# Mutating a nanobody against the toxin RelE

The target is the bacterial addiction module toxin RelE.

Target sequence: MRIVNRQITDQAKRKYTDCKKSINCWITECEKVIWNTTQDIKNKYRTASFLHNNIVIFNIKGNTYRLVIKVAYKNKTVYIIWFGTHEDYQKKDWEKADKGATDE

Starting nanobody, numbered sequentially along the chain: QVQLQESGGGLVQAGGSLRLSCAASGTIVSNVGMGWYRQAPGKERELVAGIYLFDVKSYADSVKSRFTISRDNAKNTVYLQMNSLKPEDTAVYYCAAEVGLTGPPDYWGQGTQVTVSS

In silico complex, binder last:
């Protein structure tokens, strides 16, 4: 996949120095593959969360950090949206914000 | 340098509505995380609503369905539409920007008082 918004992961590596290796590993793996469906991601990243609008959430360095991306499957592109600690991720309530019309 | 200026606070009756505005300079609101936070006296500052890239939104449970966050990219402005206001919504409301998109907000506005009378 082509990765866009790399400045976010670059900032994350400077801010959270203990995740640098794990972020670089994820980037390298992501650049080596093409994802056509959510199943392609789930096969490798079993604990990934899938939200509306092709938003995917990865665990980075165990459960310590979260990486939020948007996937454009047709364009074979990943957009980095956000990176932070598990605690900061939970405070933002991402999963509730992306629950569909069924919660109305 | 990022600057955030809130407006639209004031006194309102319970059940009423207000719209808060946050005019940003030094950053583009569509390229960063934007949020509204509030702090009542004696309480910690809490997230009310957030808006991220691709209009990914989040809301605190206490304001879900009553409040709506949006942005106008042409005006570089973020809004909080607050409907069905309750006395419990009384707080100072802060606009915040998360420029790095790597954790808590980096920049804060001065705050605007919202007071909901019963």

Every structure and outcome here is a computed prediction, not an experimental measurement.

## 1. L101Y and T102A

In the nanobody's CDR3, Leu101 rests against target Ile8 and Trp82 and forms a backbone-to-backbone hydrogen bond with target Phe83. Thr102 touches target Ile8, Gln11 and Ala12, and its backbone bonds to target Tyr16.

Once L101Y and T102A are in the sequence, predicted affinity is lower, so the starting design remains the template, the best design so far. The mutant cannot be placed reliably on RelE. Tyrosine may crowd the leucine's site, or alanine may give up useful packing.

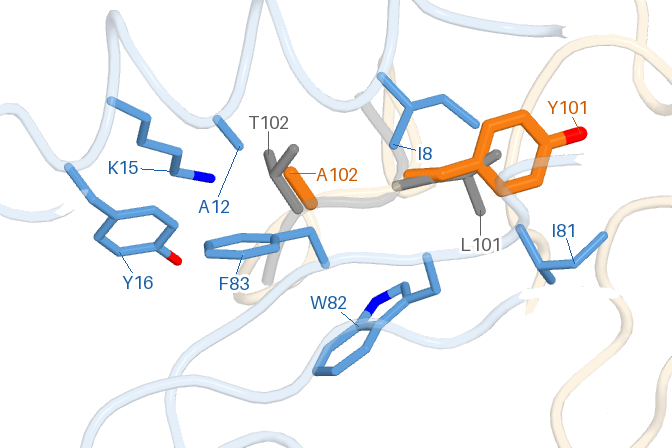
L101Y and T102A near target Ile8, Tyr16 and Trp82, with old side chains gray, new ones orange and target residues blue. Only one of the repeated predictions is pictured each time, with dashes for its possible hydrogen bonds; the text follows the consensus of the predictions, so the two can differ.

## 2. G100I and P104A

CDR3 Gly100 only grazes target Ile8 and Gln11, while Pro104 brushes target Lys15 and Asp88.

Against the template, this mutant is predicted to be far worse, and its binding position is uncertain. Glycine permits backbone angles that are difficult for branched isoleucine, so a distorted loop is one possibility, though P104A may contribute.

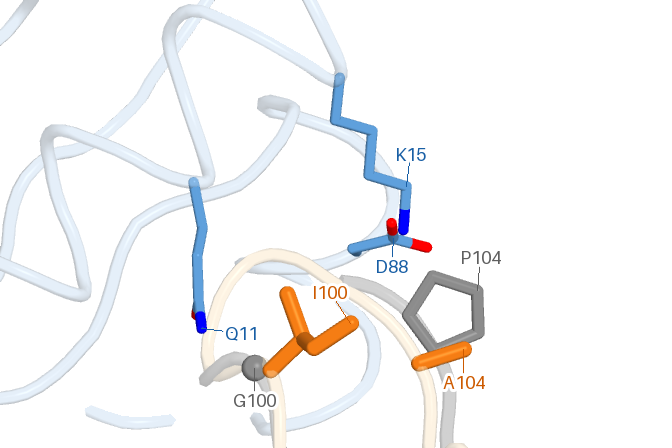
G100I and P104A with target Gln11, Lys15 and Asp88.

## 3. S58N and L101I

CDR2 Ser58 hydrogen-bonds to the backbone of target Lys92, and CDR3 Leu101 lies against target Ile8 and Trp82.

The predicted verdict is strongly destabilizing for binding, and no dependable complex emerges. Asparagine is polar but longer than serine, and isoleucine branches closer to the backbone than leucine. Either site may need the exact shape as well as the chemistry.

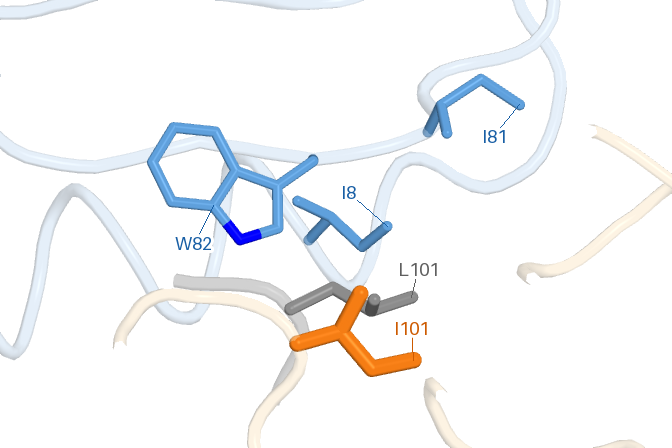
L101I with target Ile8, Ile81 and Trp82.

## 4. D55N and P104Q

The nanobody's Asp55, in CDR2, has no lasting contact with RelE. CDR3 Pro104 sits at the fringe of target Lys15 and Asp88.

Introduce D55N and P104Q and you get a predicted improvement in binding, making this mutant the template. Gln104 leans on target Asp88 and hydrogen-bonds to it, while the backbones of nanobody Thr102 and Gly103 gain bonds to target Lys15 and Lys92, respectively. Glutamine's amide suits a carboxylate partner, and losing proline may let the loop settle. Asn55 stays clear of the target, but an effect from removing the charge cannot be excluded.

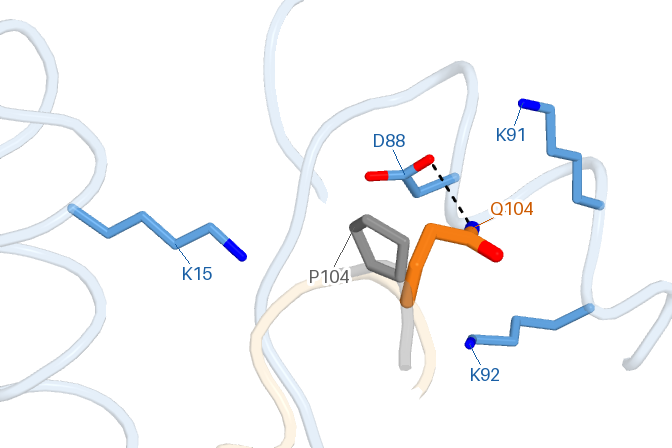
P104Q with target Lys15, Asp88, Lys91 and Lys92.

## 5. S58Y and Y59W

In CDR2, Ser58 bonds to the backbone of target Lys92 and, in this template, also touches target Asp93 and Trp94. Tyr59 skims target Asp93 and Ala97.

The prediction classes this mutant as sharply affinity-reducing. Tyr58 meets target Lys92 without the hydrogen bond, and Trp59 contacts target Ala101. A large ring probably cannot reproduce serine's close approach to the target backbone.

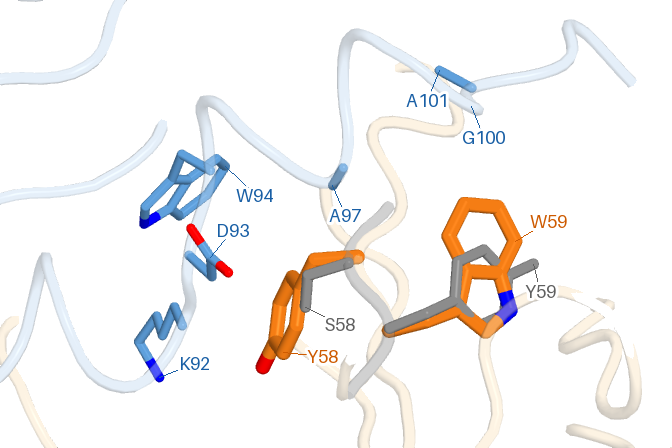
S58Y and Y59W with target Lys92, Asp93, Trp94 and Ala101.

## 6. L101F and G103A

In CDR3, Leu101 nestles against target Ile8 and Trp82, and the Gly103 backbone bonds to target Lys92.

With these mutations, affinity is expected to be much lower, and the nanobody's placement is unresolved. A rigid ring may not fit where leucine does, and even alanine's methyl group could disturb a turn built around glycine.

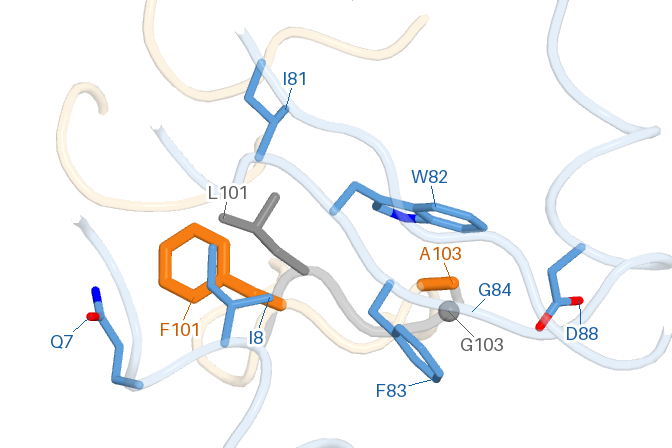
L101F and G103A with target Ile8, Trp82, Phe83 and Asp88.

## 7. K57I and S58W

CDR2 Lys57 has only glancing contact with target Trp94 and Ala97. Its neighbor Ser58 bonds to the backbone of target Lys92.

Compared with the template, predicted binding is far worse. Ile57 makes no persistent contact, nanobody Val56 loses target Trp94, and Trp58 lies against target Ile8 and Gln11, previously CDR3's partners. This suggests that the nanobody has shifted, perhaps because tryptophan cannot fit the serine's place.

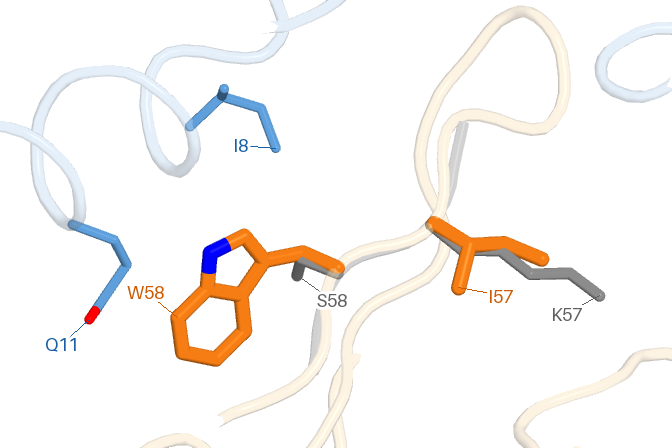
K57I and S58W with target Ile8 and Gln11, the old nanobody overlaid on the new pose.

## 8. V56I and Y59F

CDR2 Val56 sits against target Ile55 and Trp94, while Tyr59 lightly touches target Asp93 and Ala97.

The computed verdict is stabilizing for binding, and this mutant becomes the template. Ile56 keeps valine's partners and also reaches target Ile81, whereas Phe59 merely brushes target Ala97. The extra carbon plausibly fills spare room in a hydrophobic patch, though the two mutations are not tested separately.

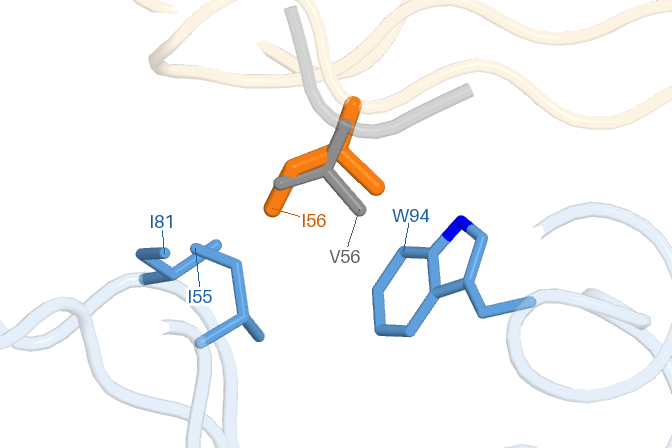
V56I with target Ile55, Ile81 and Trp94.

## 9. S58V and L101F

CDR2 Ser58 supplies a hydrogen bond to the backbone of target Lys92, and CDR3 Leu101 covers target Ile8 and Trp82.

Make both mutations and you get a steep decline in predicted binding, with no trustworthy pose. Valine is small but lacks a hydroxyl, so it cannot replace serine's bond. Phenylalanine may again be a poor fit.

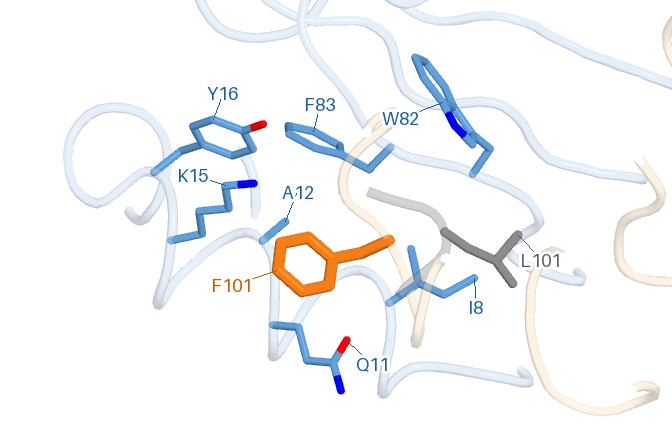
L101F with target Ile8, Gln11, Trp82 and Phe83.

## 10. F54L, T102V and G103D

CDR2 Phe54 lies across target Lys70, Tyr79 and Ile81. In CDR3, Thr102 touches target Gln11 and Ala12, with backbone bonds to target Lys15 and Tyr16, and the Gly103 backbone bonds to target Lys92.

This mutant is predicted to be strongly affinity-reducing, and where it would bind is unclear. Leucine offers less flat surface, valine removes a hydroxyl, and aspartate adds negative charge near target Asp88. Any of these could be responsible.

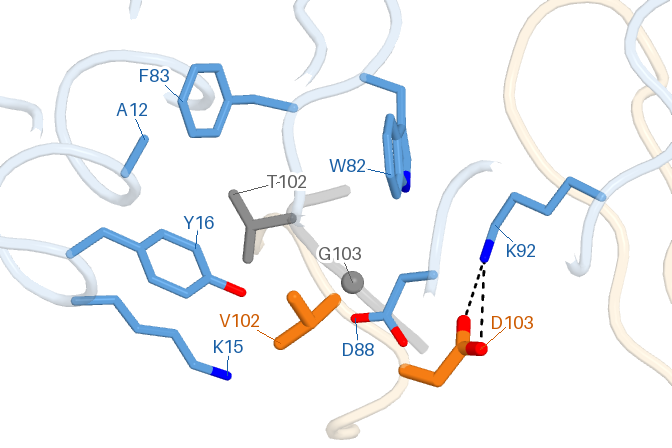
T102V and G103D with target Lys15, Tyr16, Asp88 and Lys92.

## 11. E98D and L101M

CDR3 Glu98 hydrogen-bonds to target Trp82 and forms a salt bridge with target Lys92. Leu101 touches the same tryptophan and target Ile8.

Once these mutations are in, modelled affinity falls steeply and the complex is poorly defined. Aspartate keeps the charge but may be too short to reach both partners, while flexible methionine may fill the leucine's site less snugly.

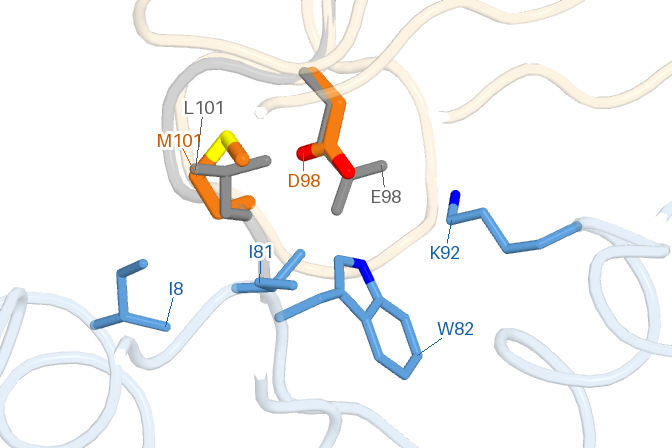
E98D and L101M with target Ile8, Trp82 and Lys92, the mutant overlaid on the template's pose.

## 12. Y52F and L53I

CDR2 Tyr52 rests on target Lys92 and Trp94 and hydrogen-bonds to that lysine. Leu53 contacts target Ile81.

The mutant is computed to bind far worse than the template. Phe52 and Ile53 keep the same packing partners, but the hydrogen bond disappears along with tyrosine's hydroxyl. That loss is a likely cause, although isoleucine's different branching could also matter.

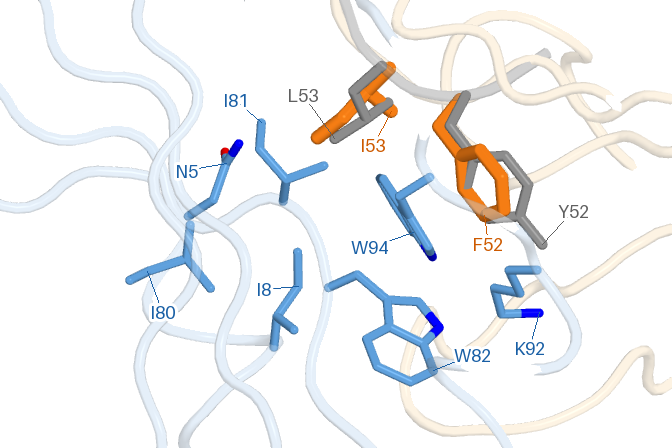
Y52F and L53I with target Ile81, Lys92 and Trp94.

## 13. L53F, F54Y and S58R

In CDR2, Leu53 and Phe54 share target Ile81, and Phe54 also meets target Lys70 and Tyr79. Ser58 bonds to the backbone of target Lys92.

The predicted verdict is heavily destabilizing for binding, with no reliable docking position. All three side chains grow, which may overcrowd the loop, and arginine brings positive charge toward a target lysine.

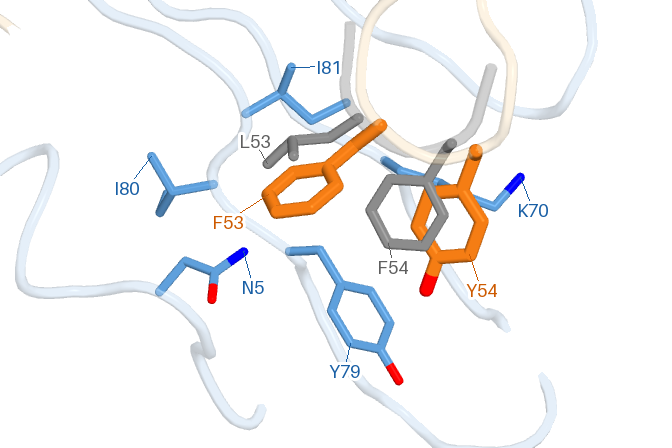
L53F and F54Y with target Lys70, Tyr79 and Ile81, the mutant overlaid on the template's pose.

## 14. S58A and T102R

CDR2 Ser58 bonds to the backbone of target Lys92. CDR3 Thr102 tucks against target Gln11 and Ala12, its backbone bonded to target Lys15 and Tyr16.

Introduce this pair and predicted binding declines sharply, leaving the pose in doubt. Alanine adds no bulk but forfeits serine's hydrogen bond. Arginine may be too long for the threonine's site and could repel target Lys15.

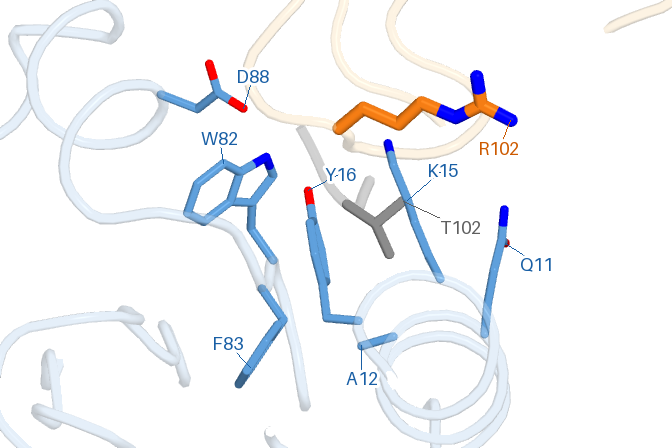
T102R with target Gln11, Ala12, Lys15 and Tyr16, the mutant overlaid on the template's pose.

## 15. L53W and E98W

CDR2 Leu53 touches target Ile81, and CDR3 Glu98 links target Trp82 and Lys92.

The prediction marks this mutant as severely affinity-reducing and gives it no credible placement. Tryptophan at 98 cannot form the salt bridge, and either large ring could hold the surfaces apart.

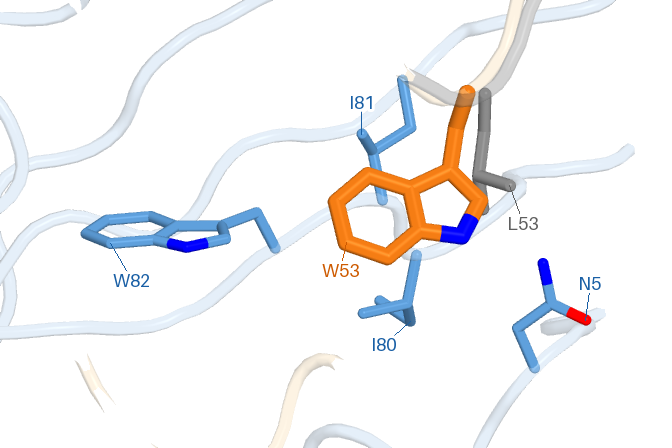
L53W with target Asn5, Ile81 and Trp82, the mutant overlaid on the template's pose.

## 16. I56M, K57R and F59E

CDR2 Ile56 contacts target Ile55, Ile81 and Trp94. Lys57 grazes target Trp94 and Ala97, and Phe59 grazes that alanine too.

With these mutations in place, predicted affinity is higher, and the mutant takes over as the template. Met56 retains isoleucine's partners and extends to target Val68, while Arg57 and Glu59 remain peripheral. A longer, flexible side chain probably fills the hydrophobic patch more completely, although changes in surface charge may also contribute.

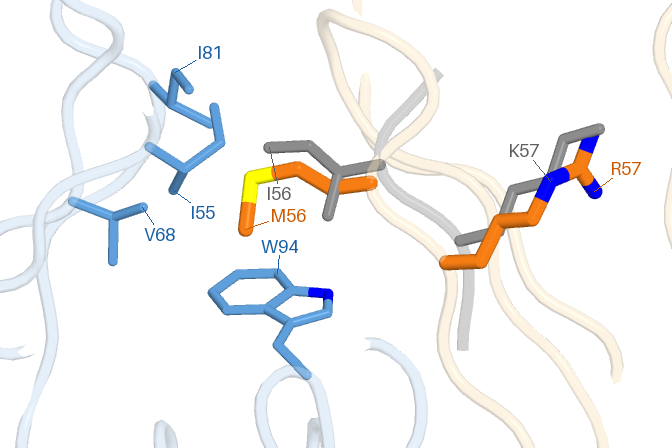
I56M and K57R with target Ile55, Val68, Ile81 and Trp94.

## 17. F54W and T102Y

CDR2 Phe54 spans target Lys70, Tyr79 and Ile81. CDR3 Thr102 adjoins target Gln11 and Ala12 and bonds through its backbone to target Lys15 and Tyr16.

Relative to the template, the prediction is far worse, and the binding mode is uncertain. Tryptophan may overhang the phenylalanine's site, or tyrosine may push CDR3 away from its backbone partners.

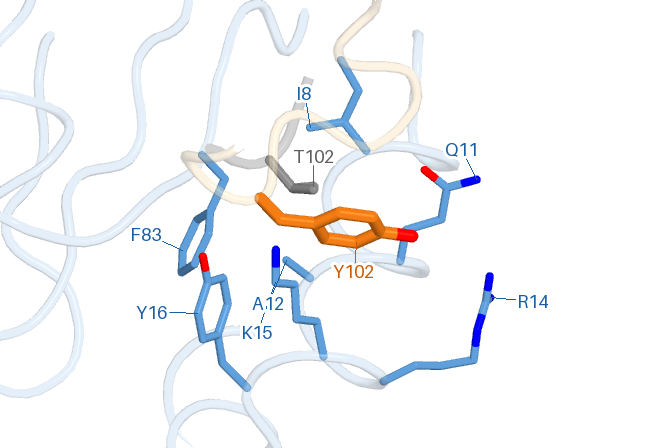
T102Y with target Gln11, Ala12, Lys15 and Tyr16.

## 18. Y52M and P105L

CDR2 Tyr52 lies against target Trp94 and Lys92, hydrogen-bonding to the latter. CDR3 Pro105 has no consistent target contact.

The computed verdict is strongly destabilizing for binding, and the nanobody finds no convincing position. Methionine lacks both ring and hydroxyl, and replacing proline could loosen CDR3 indirectly.

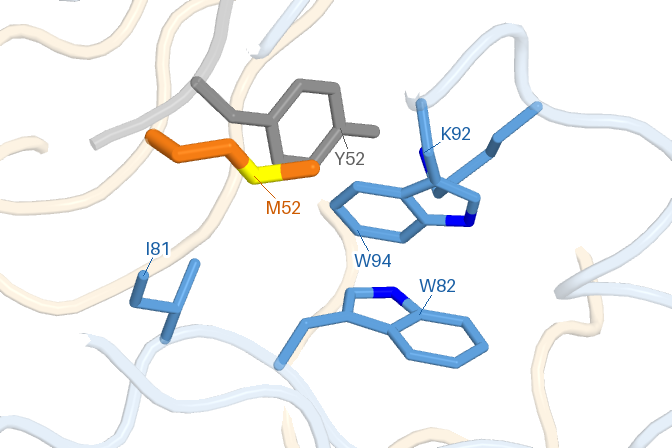
Y52M with target Trp82, Lys92 and Trp94.

## 19. Y52F and L101F

CDR2 Tyr52 hydrogen-bonds to target Lys92 and touches target Trp94, while CDR3 Leu101 fits against target Ile8 and Trp82.

Combine these mutations and you get a large drop in predicted binding, without a dependable pose. Both appear in earlier mutants that also fare badly, so the missing hydroxyl and the added ring remain suspects, neither tested alone.

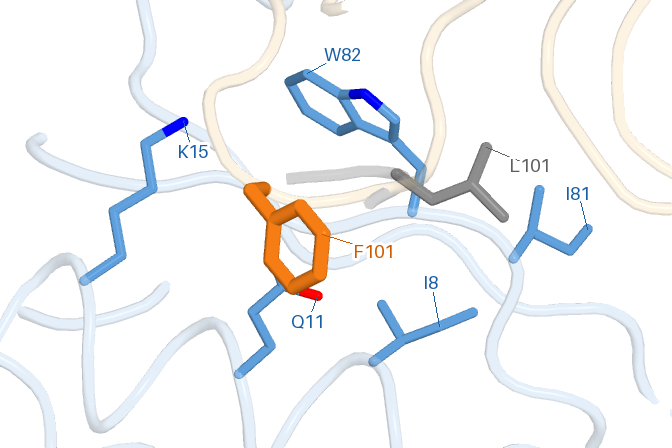
L101F with target Ile8, Ile81 and Trp82, the mutant overlaid on the template's pose.

## What the predictions favor against RelE

The best design is mutant 16, which carries D55N, V56M, K57R, Y59E and P104Q relative to the start. It is predicted to bind far better than the starting nanobody, with a confidently modelled interface.

Final sequence: QVQLQESGGGLVQAGGSLRLSCAASGTIVSNVGMGWYRQAPGKERELVAGIYLFNMRSEADSVKSRFTISRDNAKNTVYLQMNSLKPEDTAVYYCAAEVGLTGQPDYWGQGTQVTVSS

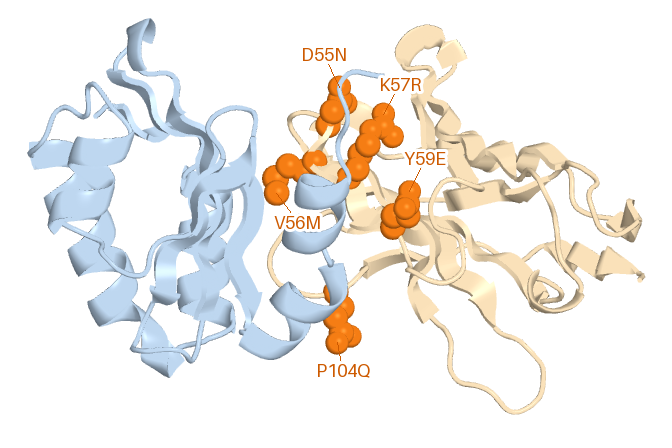
The final complex, with RelE pale blue, the nanobody pale orange and side chains that differ from the start as orange spheres.

The predictions favor a polar network around target Lys92, with nanobody Tyr52 supplying a hydroxyl, Glu98 a salt bridge and Gly103 a backbone bond. Nanobody Ser58 bonds to that lysine's backbone and, in the final design, to target Trp94. From the framework, Leu47 touches the same lysine and Asp61 pairs with target Lys96.

Around this network, they favor hydrophobic shapes that fit closely: nanobody Leu53 and Phe54 over target Ile81, and Leu101 against target Ile8 and Trp82. Compact Thr102 sits where CDR3's backbone bonds to target Lys15 and Tyr16.

Improved mutants extend contacts where there appears to be room, with a longer nonpolar side chain at nanobody position 56 reaching target Ile81 and Val68, and a glutamine at 104 meeting target Asp88. Nanobody positions 55, 57 and 59 lie at the margin and can accept some changes.

The predictions argue against removing the nanobody's hydroxyls at 52 and 58, shortening or neutralizing Glu98, replacing Gly100 or Gly103, and altering positions 53, 54, 101 or 102, even conservatively. Because every mutant combines mutations, these preferences are inferences rather than isolated effects.